Designing a nanobody against a Leptolinea nucleotidyltransferase

A proline, whose ring offers a small nonpolar surface, sits in a helix near the N terminus of the target, a nucleotidyltransferase family protein from Leptolinea sp. The site spans this helix, a C-terminal strand and neighboring segments. All structures and binding effects here are computed estimates that no experiment has checked.

Target sequence: MCMNNRLPMLINKIEGSKTELIDRFHIKQLSLFGSYIRGTETPESDLDILVSFSILPSLFEFVDLQLFLTDLLGVKVDLVILDDLKPFLSHNILHEKINIL

Starting nanobody: QVQLQESGGGLVQAGGSLRLSCKASGIFLRIPIATWYRQAPGKERELVALILVSGRALTVDSVKGRFTISRDNVQNTVYLEMNNLKPEDTAVYYCNAYIEAEDRDYWGQGTQVTVSS

Here is the predicted structure of the unmutated complex.
Amino acid sequence: MCMNNRLPMLINKIEGSKTELIDRFHIKQLSLFGSYIRGTETPESDLDILVSFSILPSLFEFVDLQLFLTDLLGVKVDLVILDDLKPFLSHNILHEKINIL
Amino acid sequence: QVQLQESGGGLVQAGGSLRLSCKASGIFLRIPIATWYRQAPGKERELVALILVSGRALTVDSVKGRFTISRDNVQNTVYLEMNNLKPEDTAVYYCNAYIEAEDRDYWGQGTQVTVSS
């Protein structure tokens, strides 16, 4: 559907997996930002997800999470760890993001 | 057929408040994911807030603490309470209802909010 607004569906899917995201992947905070929030996404756009963890993942566990979210949501996911962005976090990201978890 | 009608927009001075309403008709026994978007002249339409089927409300950080989304399932109406309005909040505000069982969304025609300094 060329005019279908996918964002509410994507948020609902994340909410529906809240228990697994917290219990299996140790997510403390999950937010969306970027083109999907600004309404500028294209079919080739990644869904930008900002995450923090209660227990830091290994590289394998981080990749596993990215694959899990890509499969759950049916779009390519770009995961960004909040702690890696703190020195470079801009007002634009803080302004636009929506916190889901 | 589901139809959405926004109301409550208008002209308000900076620091003021407005309450937008989105009344749904034709939405039998189905609780949608309801979303408010806004579009200012020359800009892309952007997310403001949404309320999930569960009743959980989410807002973008730029309006957090100033805007509140809520829903009355008896009246089939979704609200956006807007406080401490700023000139940058000037936009046409649209409501959207996503109905999971249909895998389809519906849009209202929008209501103008103008915030003067």

Both chains are numbered sequentially, without an antibody numbering scheme. Every mutation is in the binder, and each mutant is built on and compared with the best design so far, initially the starting nanobody.

1. Q: Are R to K at position 56, L to T at position 58 and D to Y at position 103 likely to harm binding? A: Yes, severely, by prediction. No reliable pose emerges. In CDR2, R56 had a salt bridge to target E15 and a hydrogen bond to the target's I100 backbone, while L58 rested on target I98. D103 had no lasting contact. Polar threonine may cover I98 poorly, but the mutations cannot be judged separately.

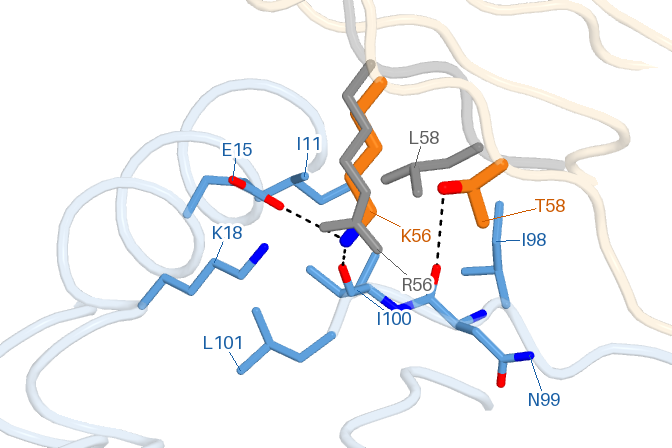
Binder positions 56 (R to K) and 58 (L to T) near target E15, I98 and I100, with old side chains gray, new ones orange and target residues blue. Each close-up shows one of several predicted models, with close polar atoms joined by dashes; some don't hold up in repeat predictions, and the text doesn't count them.

2. Q: Following T to I at position 35, L to F at position 58 and D to T at position 105, how does binding compare? A: It is predicted to be worse. I35 packs against target L7 and P8, F58 still meets target I98, and T105 adds packing. However, the binder shifts, losing R56's salt bridge and framework L47's backbone hydrogen bond to target I37, which may outweigh the gains.

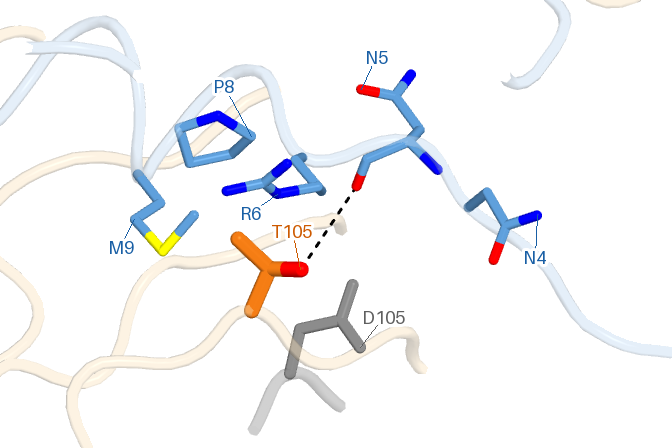
D to T at binder position 105, near target N5, R6, P8 and M9.

3. Q: If we change I to A at position 33, do we lose affinity? A: Yes, predicted affinity falls. In CDR1, I33 lies against target P8 and N12, whereas alanine reaches only P8. The short side chain probably leaves this helix surface underfilled, and L47 also loses its backbone hydrogen bond.

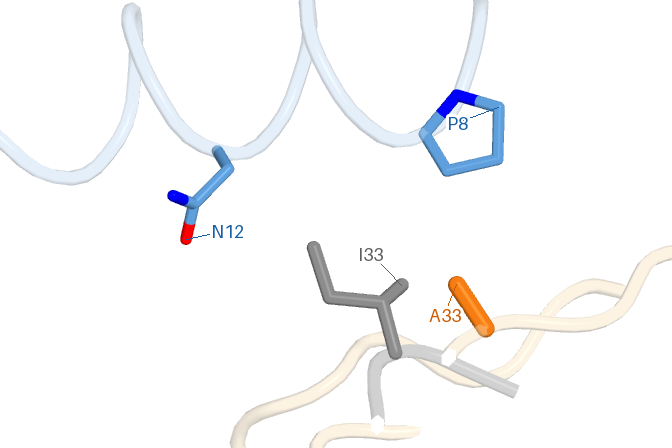
I to A at binder position 33, beside target P8 and N12.

4. Q: Does the nanobody bind better with P to L at position 32? A: Yes, the prediction improves. Neither residue holds a contact with the target, so contacts do not explain the gain. Removing proline's backbone constraint might help CDR1 settle. This mutant becomes the best design so far, and L32 is carried forward.

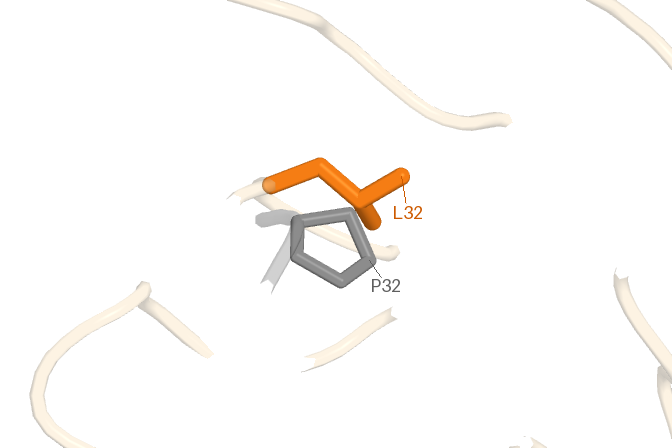
P to L at binder position 32, with no target residue near enough to draw.

5. Q: Would R to S at position 30, I to G at position 31 and D to N at position 105 tighten or loosen the grip? A: Neither, likely. Positions 30 and 31 make no regular target contact before or after. In CDR3, N105 keeps the aspartate's packing against target N5 and adds a hydrogen bond to its backbone, without an overall gain. None of these mutations is kept.

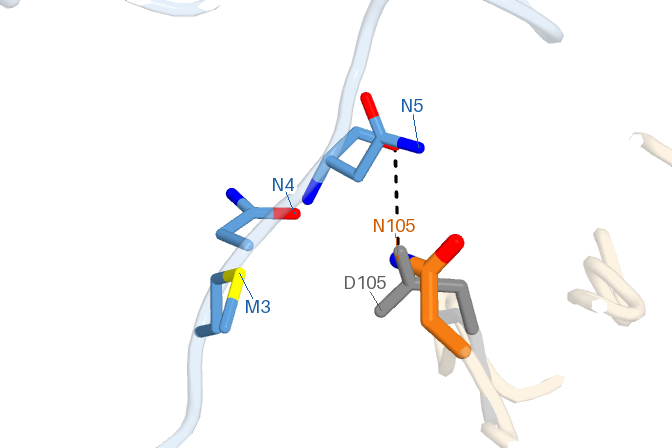
D to N at binder position 105, near target M3, N4 and N5.

6. Q: Is I to D at position 99 likely to harm binding? A: No, it is predicted to be neutral. Neither side chain at this CDR3 position engages the target, which may be why a charge is tolerated. Neighboring E100 gains a hydrogen bond to target N12, while L52 loses contact with N12. I99 stays.

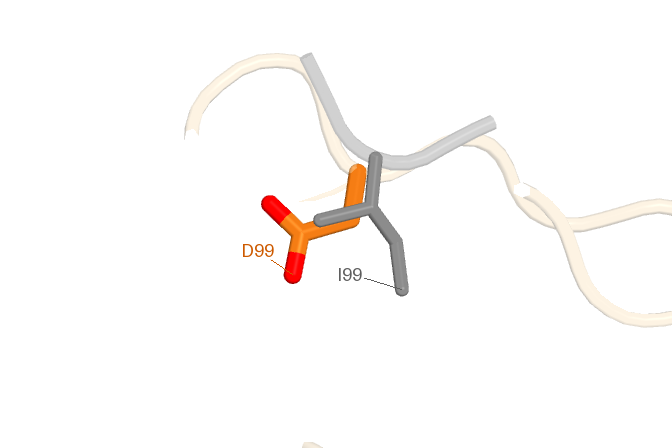
I to D at binder position 99, with no target residue in range.

7. Q: Following I to L at position 33, T to R at position 59 and Y to D at position 98, how does binding compare? A: It is predicted to be far worse. L33 trades target N12 for L7, and position 59 still only grazes target I98. D98 forms a salt bridge with target R6 but gives up the tyrosine's contact with M9. The pose moves, and framework Y37 loses its hydrogen bond to target N5. The new charge pair apparently cannot offset the combined disruption.

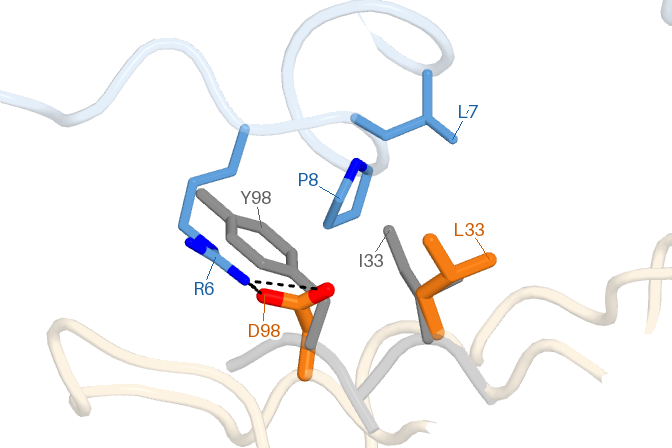
Y to D at binder position 98 and I to L at position 33, near target R6, L7 and P8, with the old binder overlaid on the new pose.

8. Q: If we change L to F at position 52, do we lose affinity? A: Yes, predicted affinity falls sharply. In CDR2, L52 sits against target N12 and E15, but the mutant has no dependable pose from which to read contacts. The larger ring may be hard to accommodate in this version of the binder.

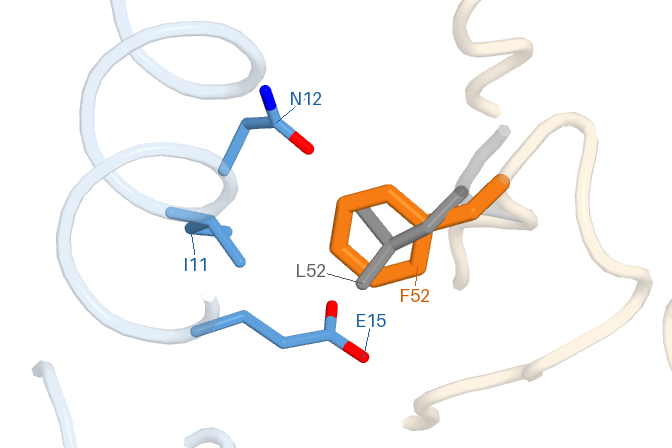
L to F at binder position 52, near target I11, N12 and E15.

9. Q: Does the nanobody bind better with I to M at position 33? A: No, worse, according to the model. Methionine keeps target P8 but touches M9 in place of N12, and L52 loses both its helix contacts. A flexible, unbranched chain may support this patch less well than isoleucine.

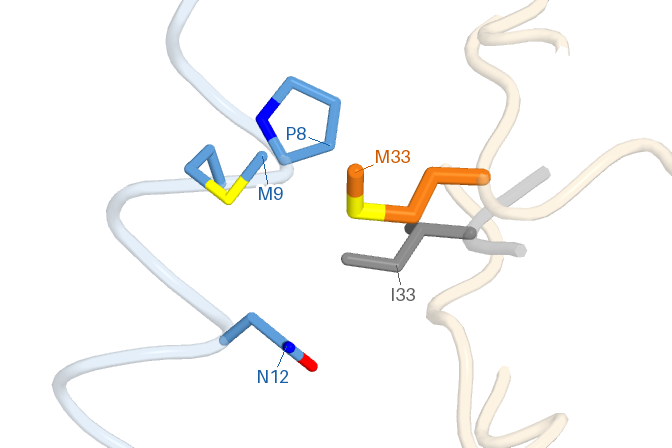
I to M at binder position 33, beside target P8, M9 and N12.

10. Q: Would I to L at position 33, L to I at position 52 and R to K at position 56 tighten or loosen the grip? A: Loosen it, by prediction. L33 adds target M9, I52 adds target I11, and K56 preserves the arginine's contacts. Farther away, framework D61 loses its backbone hydrogen bond to target K97, and E44 and E46 lose packing. Even conservative swaps may together alter how the framework sits.

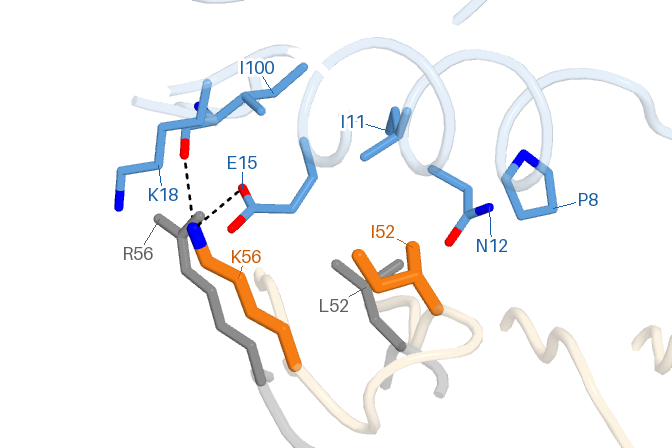
R to K at binder position 56 and L to I at position 52, near target I11, N12, E15 and I100.

11. Q: Is D to R at position 105 likely to harm binding? A: Yes, it is expected to be very harmful. The aspartate lies against target N5, while the arginine mutant yields no trustworthy pose. A long, positive side chain may crowd this spot or be repelled by target R6.

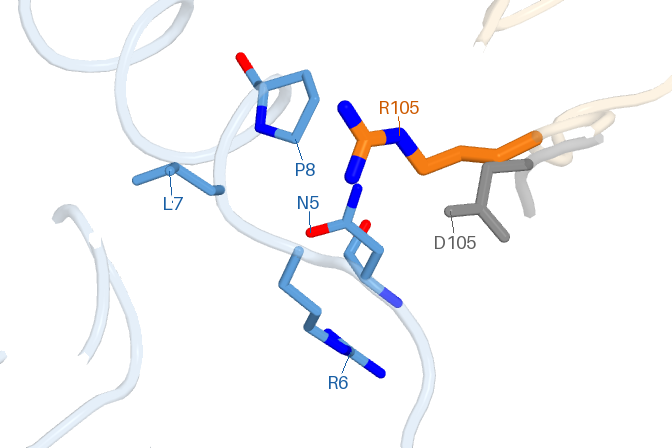
D to R at binder position 105, overlaid on the earlier pose, near target N5, R6, L7 and P8.

12. Q: Following I to V at position 33, L to F at position 52 and D to N at position 105, how does binding compare? A: It is computed to be much worse. F52 reaches target I11 and N105 hydrogen-bonds to the target's N5 backbone, but V33 loses target N12. L47 and Y98 also lose contact with target L7 and M9, respectively. Thinner packing along the helix may be responsible.

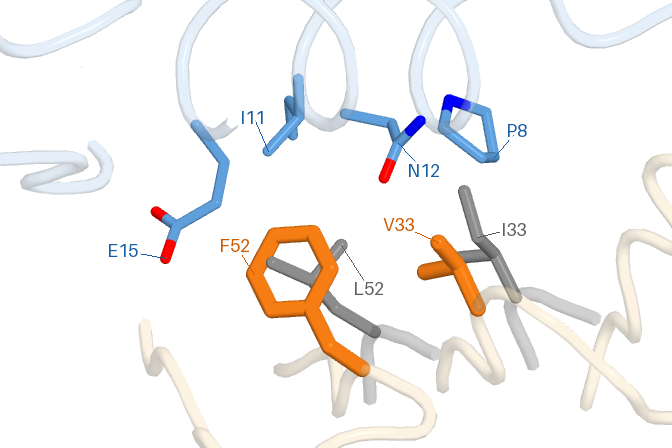
L to F at binder position 52 and I to V at position 33, near target P8, I11, N12 and E15.

13. Q: If we change L to F at position 50, do we lose affinity? A: Yes, the predicted loss is large. In CDR2, L50 touches target I11, and phenylalanine extends this to L7, P8 and I98. Yet L47 loses target L7, and L52 loses target N12. The ring suits the nonpolar surroundings but probably displaces its neighbors.

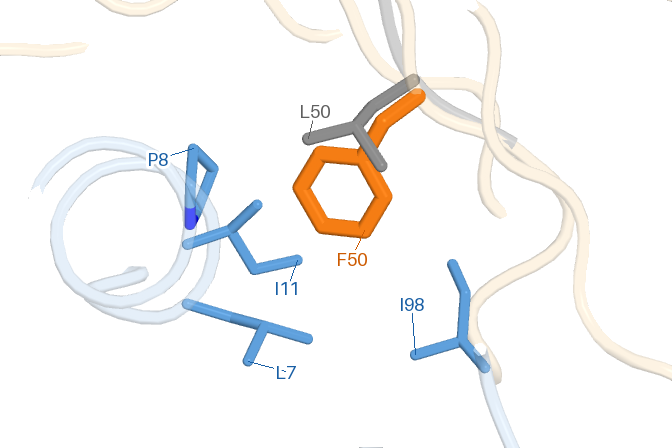
L to F at binder position 50, among target L7, P8, I11 and I98.

14. Q: Does the nanobody bind better with I to V at position 33, L to F at position 52 and D to H at position 105? A: No, far worse in the prediction. The original residues touch target P8, N12, E15 and N5, but the mutant cannot be placed with confidence. It differs from mutant 12 only at position 105, suggesting that histidine fits there less readily than asparagine.

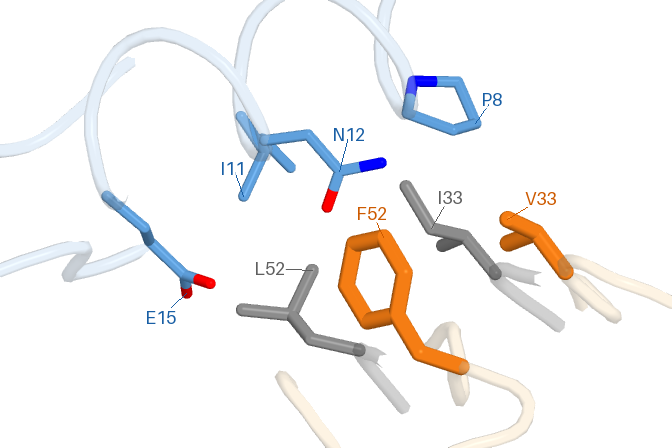
L to F at binder position 52 and I to V at position 33, near target P8, I11, N12 and E15.

15. Q: Would F to S at position 28, L to F at position 52 and D to N at position 105 tighten or loosen the grip? A: Tighten it, the model predicts. F52 covers target I11 and E15, N105 hydrogen-bonds to the target's N5 backbone, and L58 gains target I100, although I33 loses target P8. Position 28 stays out of contact. Unlike mutant 12, this one retains I33 and carries S28. Since F52 alone fared badly, the benefit seems to depend on the combination. All three mutations enter the best design so far.

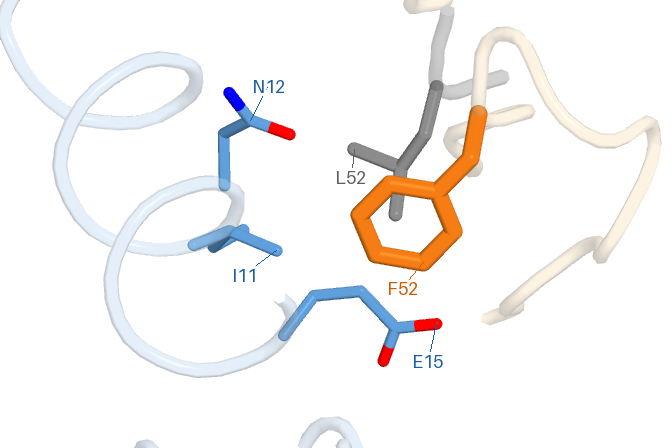
L to F at binder position 52, near target I11, N12 and E15.

16. Q: Is I to V at position 33 likely to harm binding? A: Yes, the predicted harm is large. Valine touches target P8 instead of N12, and L50 loses target I11, though some contacts form elsewhere. One missing carbon apparently disturbs the packing along the helix, and may also have hurt mutants 12 and 14.

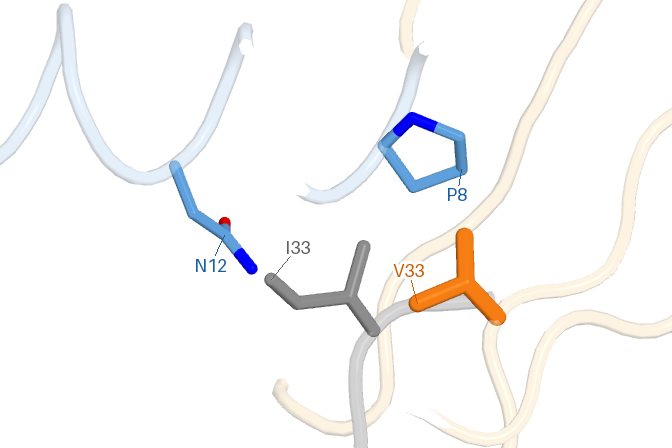
I to V at binder position 33, beside target P8 and N12.

17. Q: Following E to P at position 100, how does binding compare? A: It is predicted to be comparable. Proline cannot make E100's hydrogen bond to target N12 and only brushes that residue, while W107 gains contact with target C2. The bond appears dispensable, but with no clear gain, E100 stays.

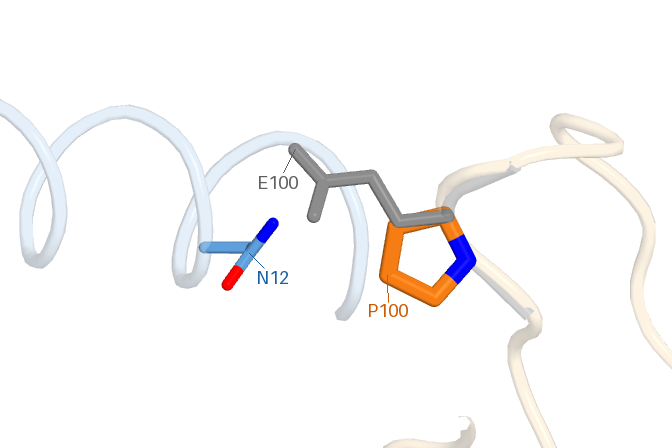
E to P at binder position 100, beside target N12.

18. Q: If we change F to I at position 52, Y to F at position 98 and D to Q at position 103, do we lose affinity? A: Yes, predicted affinity drops steeply. I52 keeps target E15 but loses I11, and L58 loses target I100. F98 retains target P8 and M9, and position 103 still only skims M9. Reduced nonpolar coverage is a plausible cause, though no mutation is tested alone.

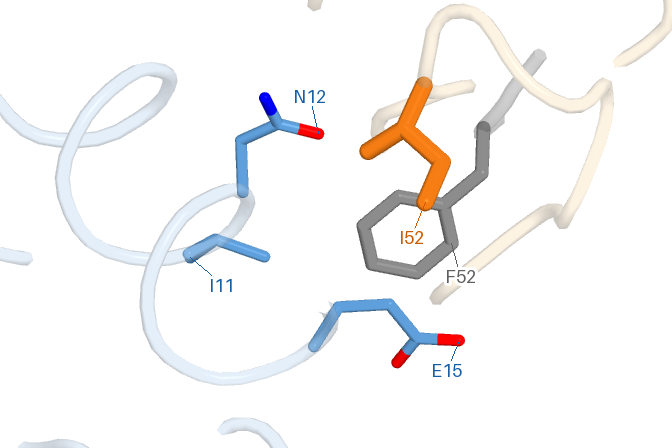
F to I at binder position 52, near target I11, N12 and E15.

The best design overall is mutant 15, which is predicted to bind better than the starting nanobody and has a confidently modeled interface. It carries F to S at position 28, P to L at position 32, L to F at position 52 and D to N at position 105.

Final nanobody: QVQLQESGGGLVQAGGSLRLSCKASGISLRILIATWYRQAPGKERELVALIFVSGRALTVDSVKGRFTISRDNVQNTVYLEMNNLKPEDTAVYYCNAYIEAEDRNYWGQGTQVTVSS

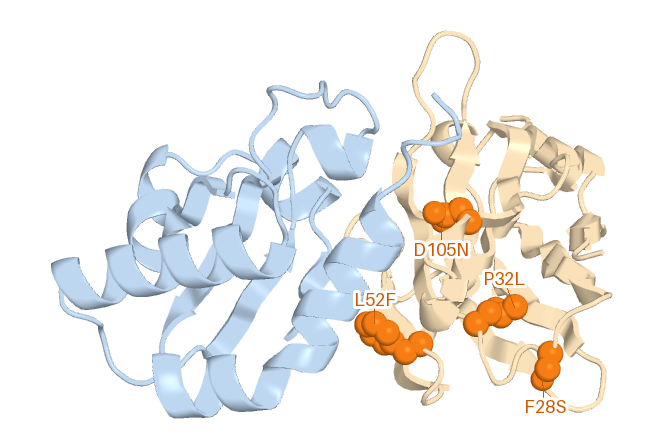
The final complex, with the target pale blue, the binder pale orange and side chains that differ from the start as orange spheres.

What does this target want from a binder? The predictions favor closely fitted nonpolar side chains along its helix: isoleucine at binder position 33 against N12, leucine at 50 against I11, and tyrosine at 98 over P8 and M9. Phenylalanine at 52 is favored only in the company of S28, I33 and N105. Leucine is preferred to proline at 32, away from the interface.

The best model also covers target I98 with binder L47, L58 and V60, and pairs binder R56 with target E15 and binder D61 with target K97. Binder L47, D61 and S62 make backbone hydrogen bonds, while binder Y37, N105 and W107 surround target N5. Most of these residues are never varied alone, so their individual worth is uncertain.

The predictions argue against alanine, valine or methionine at binder position 33, phenylalanine at 50 and arginine at 105, where a compact polar residue seems to suit. They also caution against gaining local contacts at the expense of those that seat the rest of the nanobody.